The target is a type II toxin-antitoxin system RelE/ParE family toxin from Caulobacter.

Target sequence: MKTRFTPLSIRDLNGIARWIAADRPNAAKKVVARLKIACLNLADHPYAYPLLTDREDNGVRRAPHGRYAICYRIAADSVEVLRILDGAQDITTHI

Starting minibinder: QRLYDAEELTRMMKNAYRRFARANGLPPEDMNFDDDDDDDDDDDDSPATRAAYRAFFADGADSILA

Folding the sequences together gives this model.
């Protein structure tokens, strides 16, 4: 099973990196790399994380990674990463 | 909407940084997005390299999807 990213999830990664890079540019690069790896690891255990409470009927799941939440769904042969958000946000307003 | 796998994403990010650095006269080193939890640091990043990464994420990263 493969991991695939939507354009919006890529924009989320860019926004996270921009926020961190204002003070710590090398750390921003490392956070992006770690989030990418965490998304790749979802394909190994795609059902391990629960459905997002207000979006159960859409099949969207929430996997925590540090202060971030990876929102994804399971397609036929891939995990599709939909959003990568700060875990304190109201995720349902961004999905 | 088009989906991207991880190797495509990494290549697109590196290419976007390289185009941005060339257009702005910044260090051309490839940005590494592949991994590395072994952080011991090598803080070899020069002030110029740190400034280039900050500028890229502030102004140039939107072109990753261009």
């Amino acid at each position: 099973m493969k991991t695939r990213f939507t354009p919006l999830s890529i924009r989320d990664l860019n926004g996270i990196a921009r926020w961190i890079a204002a003070d710590r540019p090398n750390a921003a690069k490392k956070v992006v790399a770690r989030l990418k790896i965490a998304c790749l690891n979802l394909a190994d255990h795609p059902y391990a994380y629960p459905l997002l409470t207000d979006r159960e009927d859409n099949g969207v799941r929430r996997a925590p990674h540090g202060r971030y939440a990876i929102c994804y769904r399971i397609a036929a042969d891939s995990v599709e990463v939909l959003r990568i958000l700060d875990g304190a946000q109201d995720i349902t307003t961004h999905i | 909407q088009r989906l991207y796998d991880a190797e495509e994403l990494t290549r697109m990010m590196k290419n976007a940084y390289r185009r941005f650095a060339r257009a702005n006269g910044l260090p051309p080193e490839d940005m590494n997005f592949d991994d590395d939890d072994d952080d011991d640091d090598d803080d070899d990043d020069s002030p110029a390299t740190r400034a280039a990464y900050r500028a890229f994420f502030a102004d140039g990263a939107d072109s990753i999807l261009a």

All structures and effects on binding here are computed predictions, not measurements.

The first candidate mutates the binder with L3->E/M31->E/I64->Y. Loop residue L3 rests on target R4, T6 and E80, M31 lies against target K29, and I64 only grazes the target. Relative to the starting sequence, our working design for now, this is predicted to disfavor complex formation. E3 puts a negative charge beside target E80 and E31 lets go of K29, either of which could outweigh Y64 reaching target I10.

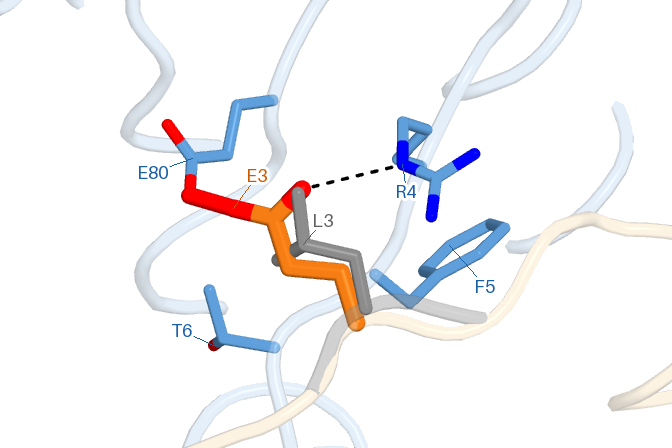
L3->E beside target R4, F5, T6 and E80, with the old side chain gray, the new one orange and target residues blue. These views use one predicted model apiece and draw its polar contacts as dashes; the text follows the consensus of the predictions, so the two can differ.

Next is L3->V/L9->I/D62->P. Besides L3, this changes L9 in helix 1, which sits on target F5 and I10, and D62 in helix 2, which brushes target R18. The predicted outcome for target engagement is a loss. I9 keeps its partners, but the shorter V3 no longer reaches target E80, and proline may strain helix 2.

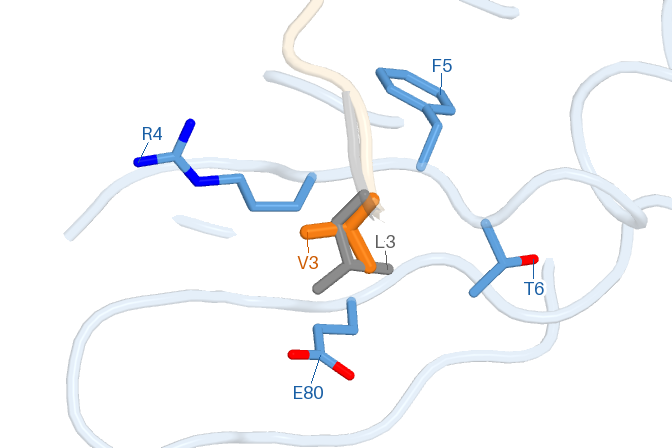
L3->V with target R4, F5, T6 and E80.

Q1->N/R2->K/I64->A alters peripheral residues: Q1 leans on target P7, while R2 and I64 make only glancing contact. The computed effect on binding is neutral, so the working design stays. N1 and A64 have no steady partner, suggesting that the original side chains contribute little.

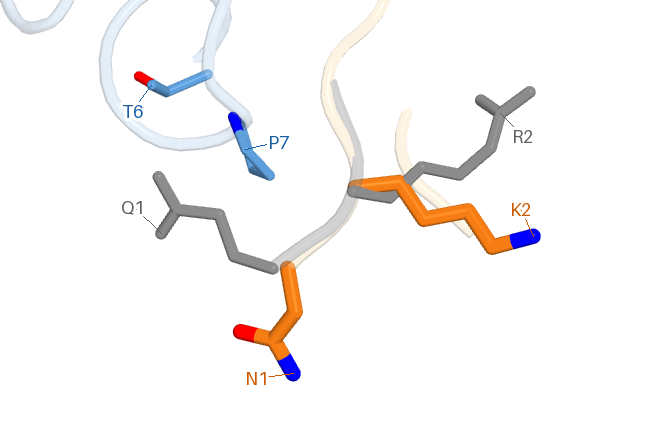
R2->K and Q1->N near target T6 and P7.

L3->I/F33->E/A58->W revisits L3 and changes A58, just within reach of target R18, and loop residue F33, which covers target K29 and V32 and hydrogen-bonds to K36 through the backbone. Versus the working design, it is predicted to bind worse. W58 settles against R18, but I3 loses target T6, and both E33 and binder M31 come away. Despite the nearby lysines, position 33 probably needs a nonpolar side chain.

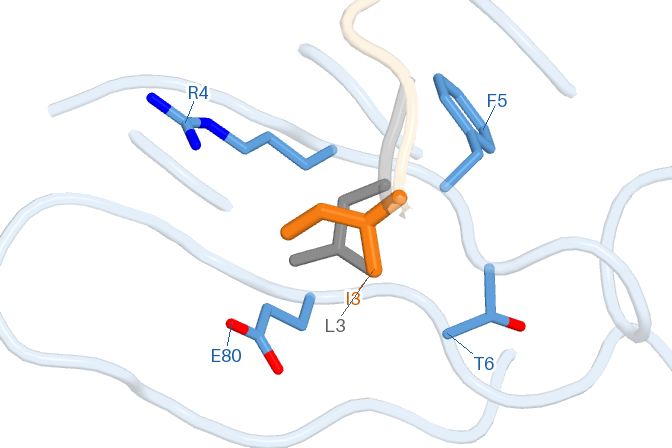
L3->I with target R4, F5, T6 and E80.

R2->N/F33->Y/D62->E pairs a subtler change to F33, on target K29 and V32, with two barely contacting positions. This seems to disfavor the modelled complex. N2 and E62 remain marginal, while Y33 only skims target K29, A33 and K36. The added hydroxyl may fit poorly here.

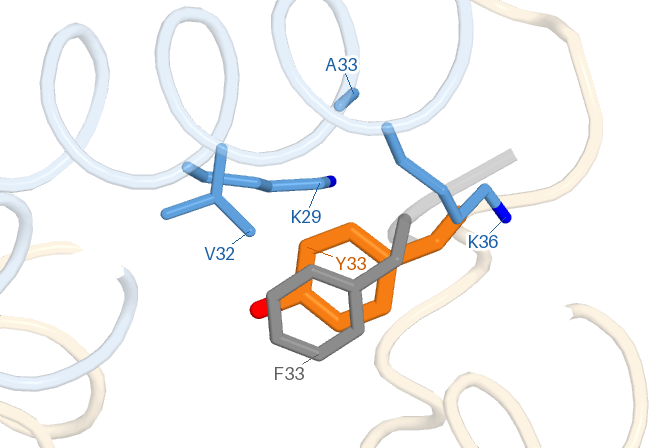
F33->Y with target K29, V32, A33 and K36.

In A6->T/R50->Y/L65->H, helix 1 residue A6 touches target L40, and in helix 2, R50 touches target P25 and L65 spans target P7, I10 and R11. The predicted outcome is a loss. No reliable binding pose emerges, so there are no contacts to explain it, though two nonpolar contact residues have become more polar.

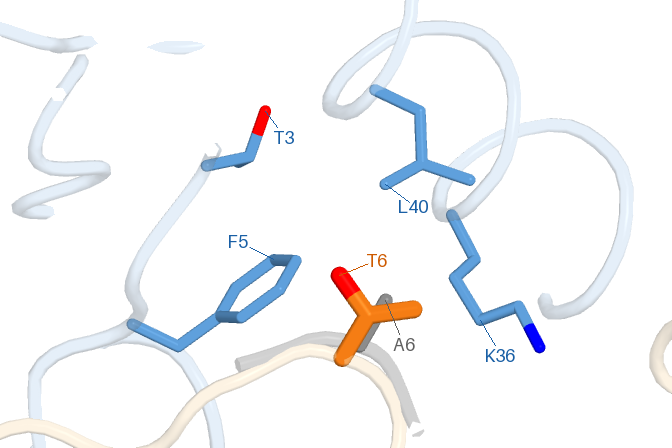
A6->T with target T3, F5, K36 and L40.

Y4->W/R54->L/F57->M changes three well-connected residues. Y4 pairs backbone to backbone with target F5 and lies on P7 and I10. R54 hydrogen-bonds to the backbone of target A22 and rests on P25, and F57 covers target A17, A21 and A28. The computed effect is detrimental. The binder cannot be placed with confidence, and no single mutation can be blamed.

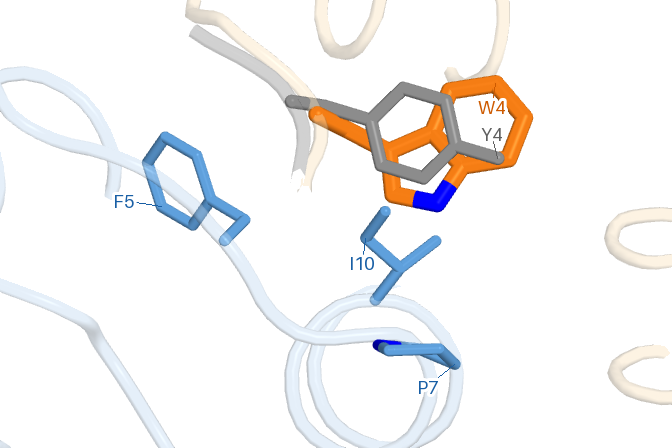
Y4->W with target F5, P7 and I10.

M31->F/F33->M/R50->A/A61->L swaps the loop residues over target K29, trims R50 at target P25, and enlarges A61, whose backbone hydrogen-bonds to target N14. It is predicted to bind about equally well and is not kept. F31 holds K29, M33 meets target V32 and K36, and both 33 and 61 retain their backbone bonds. Nonpolar substitutes appear tolerable, even with A50 loosening and binder R54 losing its bond to target A22.

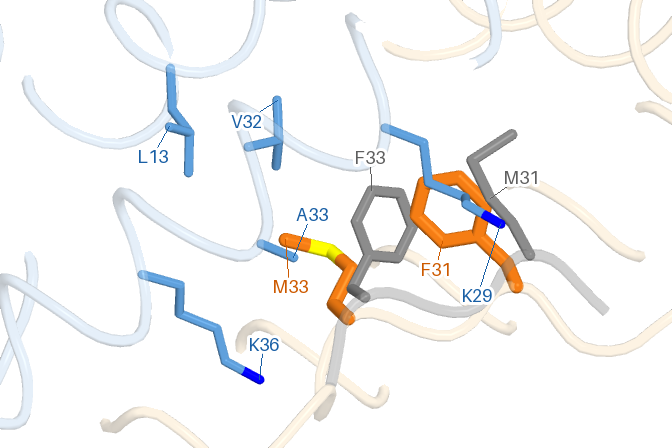
F33->M and M31->F with target L13, K29, V32, A33 and K36.

Q1->T/Y4->L/R50->M/A61->T changes both Q1 and Y4 on target P7, plus the residues on target P25 and N14. This is predicted to disfavor complex formation. M50 still reaches P25, and L4 keeps the backbone pairing but misses P7. T61 loses its hydrogen bond and binder M31 leaves target K29, so several small losses may add up.

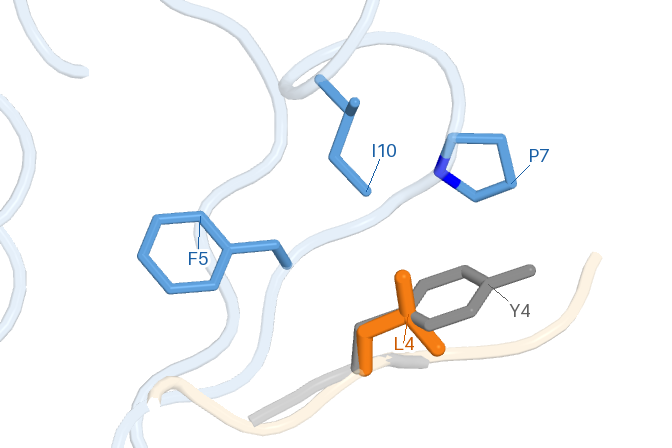
Y4->L with target F5, P7 and I10.

L3->R/A6->L/D45->E changes L3 next to target E80, A6 on target L40, and D45, a loop residue grazing target N26. The predicted outcome is essentially no change, and the working design stands. R3 forms a salt bridge with E80, L6 adds target F5 and K36, and E45 meets N26. R3 also approaches the like-charged target R73, which may offset these gains.

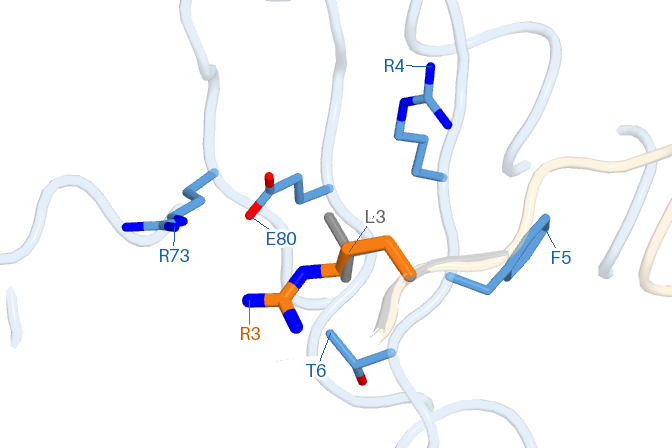
L3->R with target R4, F5, T6, R73 and E80.

A6->L/D45->E/L65->M repeats two of those mutations, now alongside a change to L65 on target P7, I10 and R11. The computed effect is detrimental. L6 makes the same extra contacts, but E45 finds no steady partner and M65 loses R11. Either L65->M costs something or L3->R was compensating before.

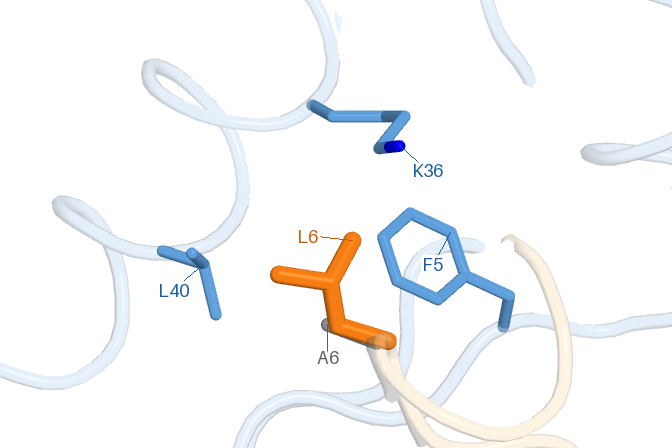
A6->L with target F5, K36 and L40.

R2->Q/A6->G/R54->Y/L65->M alters marginal R2, A6 on target L40, R54 at target A22 and P25, and L65 again. It is predicted to bind worse than the working design. G6 scarcely reaches L40, Y54 lies on target A21 and A22 without the hydrogen bond, and binder A61 loses its bond to target N14. M65 keeps R11 this time, so the other losses are plausible causes.

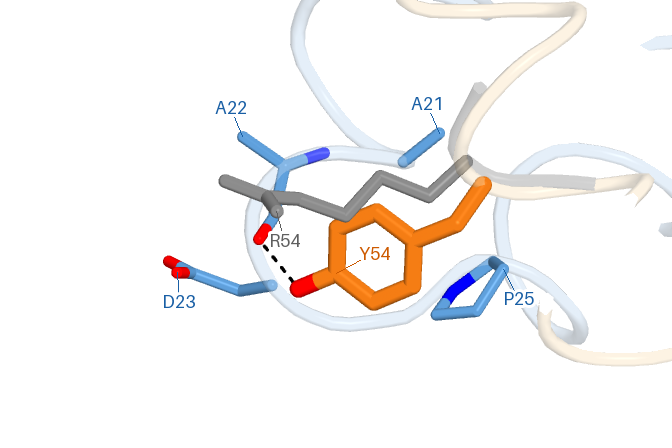
R54->Y with target A21, A22, D23 and P25.

In T10->S/Y53->M/F57->W/I64->V, T10 hydrogen-bonds to target K36, Y53 lies on target K29, F57 covers the target's alanine patch, and I64 is peripheral. This is predicted to favor complex formation, and all four mutations enter the working design. S10 keeps its bond and M53 adds target P25. W57 spans target N14, A17, A21 and V32, with a backbone hydrogen bond to R18. Small alanines plausibly leave room for the bigger ring, though its contribution is not isolated.

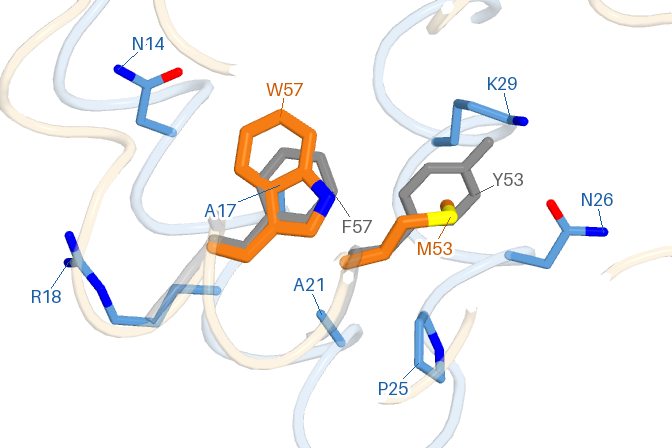
F57->W and Y53->M with target N14, A17, R18, A21, P25, N26 and K29.

Y4->D/A6->V/D42->T changes Y4 on target F5, P7 and I10, A6 on target L40, and D42, which has no steady partner. The predicted outcome is a large loss, with no dependable pose. A likely factor is replacing an aromatic ring with a charge on a nonpolar surface.

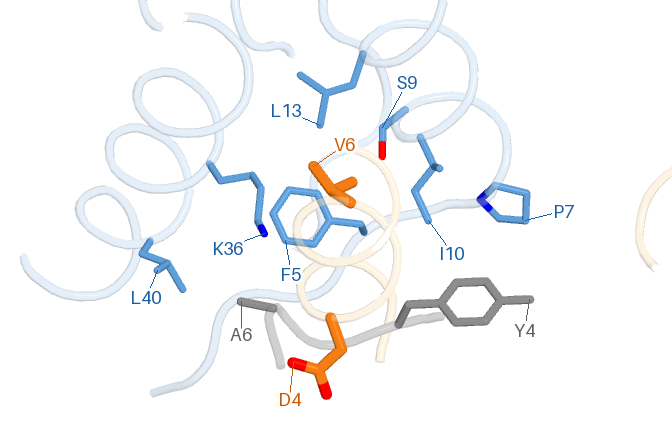
A6->V and Y4->D laid onto the earlier design's pose, with target F5, P7, I10, L13, K36 and L40.

D5->S/D40->L/D45->I removes three loop aspartates: D5 brushes target T3 and F5, D40 lies against target K30, and D45 grazes target N26. The computed effect is favorable, and all three are carried forward. L40 of the binder makes backbone hydrogen bonds to N26 and K30, and binder D38 gains salt bridges with target K29 and K30. S5 and I45 barely engage, so the benefit may come from the acidic loop settling differently.

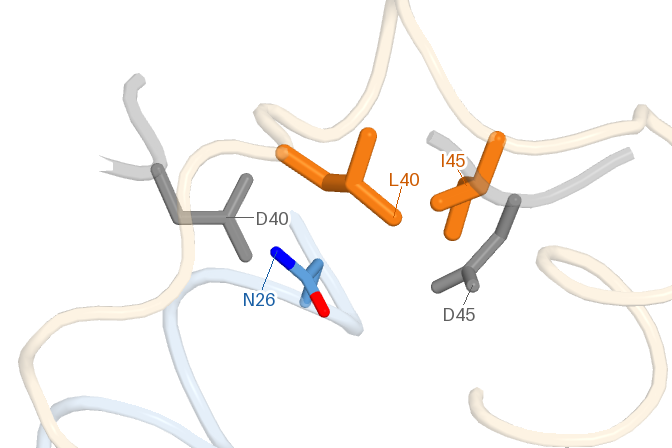
D40->L and D45->I near target N26, with the old binder laid onto the new pose.

Y4->T/R54->M/V64->S changes Y4 on target P7 and I10, R54 at target A22 and P25, and lightly contacting V64. Versus the working design, it is predicted to bind far worse. T4 keeps the backbone pairing, yet both it and binder L65 lose P7. M54 stays in place without the hydrogen bond, and S64 disengages. Weakening two separate patches at once may explain the size of the drop.

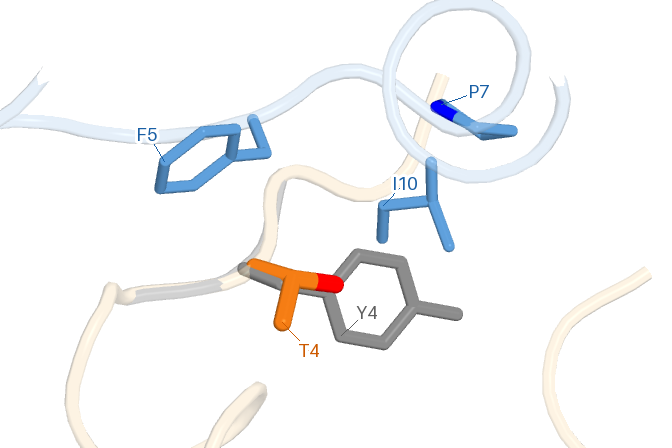
Y4->T with target F5, P7 and I10.

A6->E/D34->N/D36->S/L65->F revisits A6 on target L40 and L65 on target P7, I10 and R11. In the loop, D34 forms a salt bridge with target K36, and D36 lies along target A33, R34 and I37. This seems to disfavor the modelled complex. E6 gains a salt bridge with K36 and F65 keeps leucine's partners, but N34 retains only a hydrogen bond and S36 largely detaches. A looser loop is a possible cause.

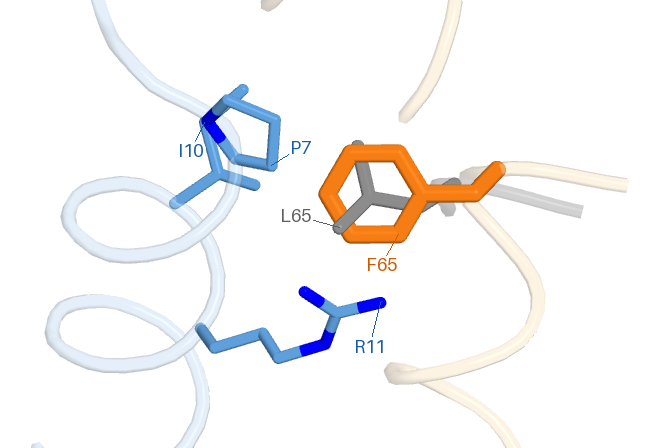
L65->F with target P7, I10 and R11.

Y17->F/D30->G/S46->P changes one helix 1 residue and two loop residues, none in steady contact with the target. The predicted outcome is an improvement, and all three join the working design. G30 makes a backbone hydrogen bond to target K29, and binder F33 settles onto target V32 and A33. F17 and P46 still have no partner, so any effect of theirs is probably through the binder's own shape.

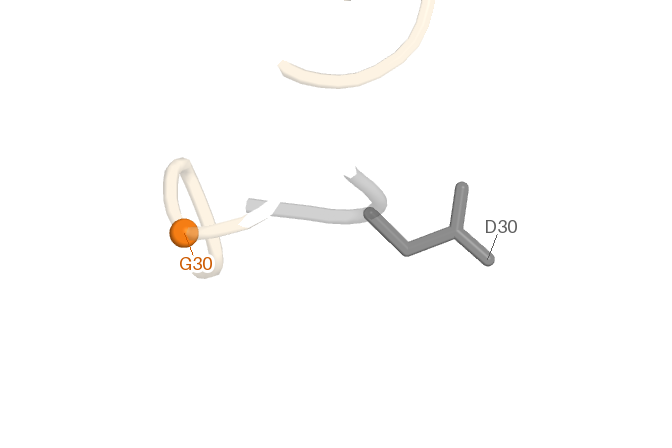
D30->G, with the old binder laid onto the new pose and no target residue close enough to draw.

L9->R/D37->M/R54->A changes L9 on target F5 and I10, D37 in a salt bridge with target K29, and R54 at target A22 and P25. The computed effect is strongly detrimental, and no convincing pose remains. A charge on the nonpolar patch and the removal of two polar links are all plausible contributors.

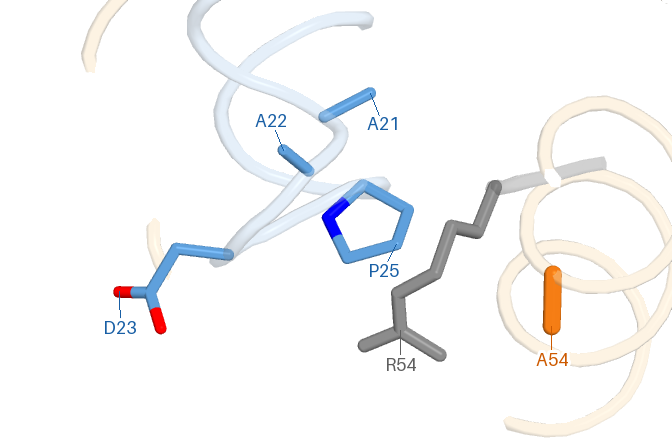
R54->A laid onto the earlier design's pose, with target A21, A22, D23 and P25.

The best design overall carries D5->S/T10->S/Y17->F/D30->G/D40->L/D45->I/S46->P/Y53->M/F57->W/I64->V. It has a confidently modelled interface and is predicted to bind far better than the start.

Final sequence: QRLYSAEELSRMMKNAFRRFARANGLPPEGMNFDDDDDDLDDDDIPPATRAAMRAFWADGADSVLA

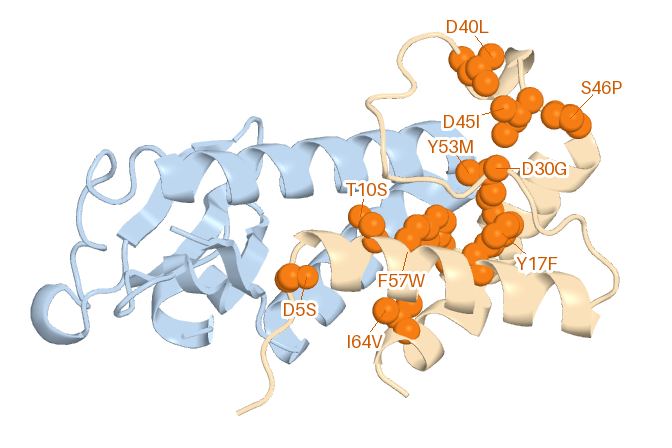
The whole final complex, with the target pale blue, the binder pale orange and side chains that differ from the start as orange spheres.

Since mutations always come in groups, the lessons for single positions are inferences. The predictions favor nonpolar coverage of target F5, P7 and I10 by binder Y4, L9 and L65, with Y4 also pairing to the target backbone. Every candidate that replaces one of these three fares worse. Beside them, leucine suits position 3, and small A6 suffices against target L40.

Along helix 2, the predictions favor a large aromatic at 57 over target A17 and A21, methionine at 53 by target P25 and K29, and arginine at 54, able to hydrogen-bond to the target A22 backbone. Around target K29, V32 and K36, they favor phenylalanine or methionine at 33 and a small hydroxyl side chain at 10. The long loop does best in the predictions with fewer aspartates and with backbone hydrogen bonds from G30 and L40, while retaining D37 for target K29 and D42 for target N26 and A27.

The things to avoid, by these predictions, are charges at 4 and 9, polar side chains at 33, an acid at 3 next to target E80, and replacing R54.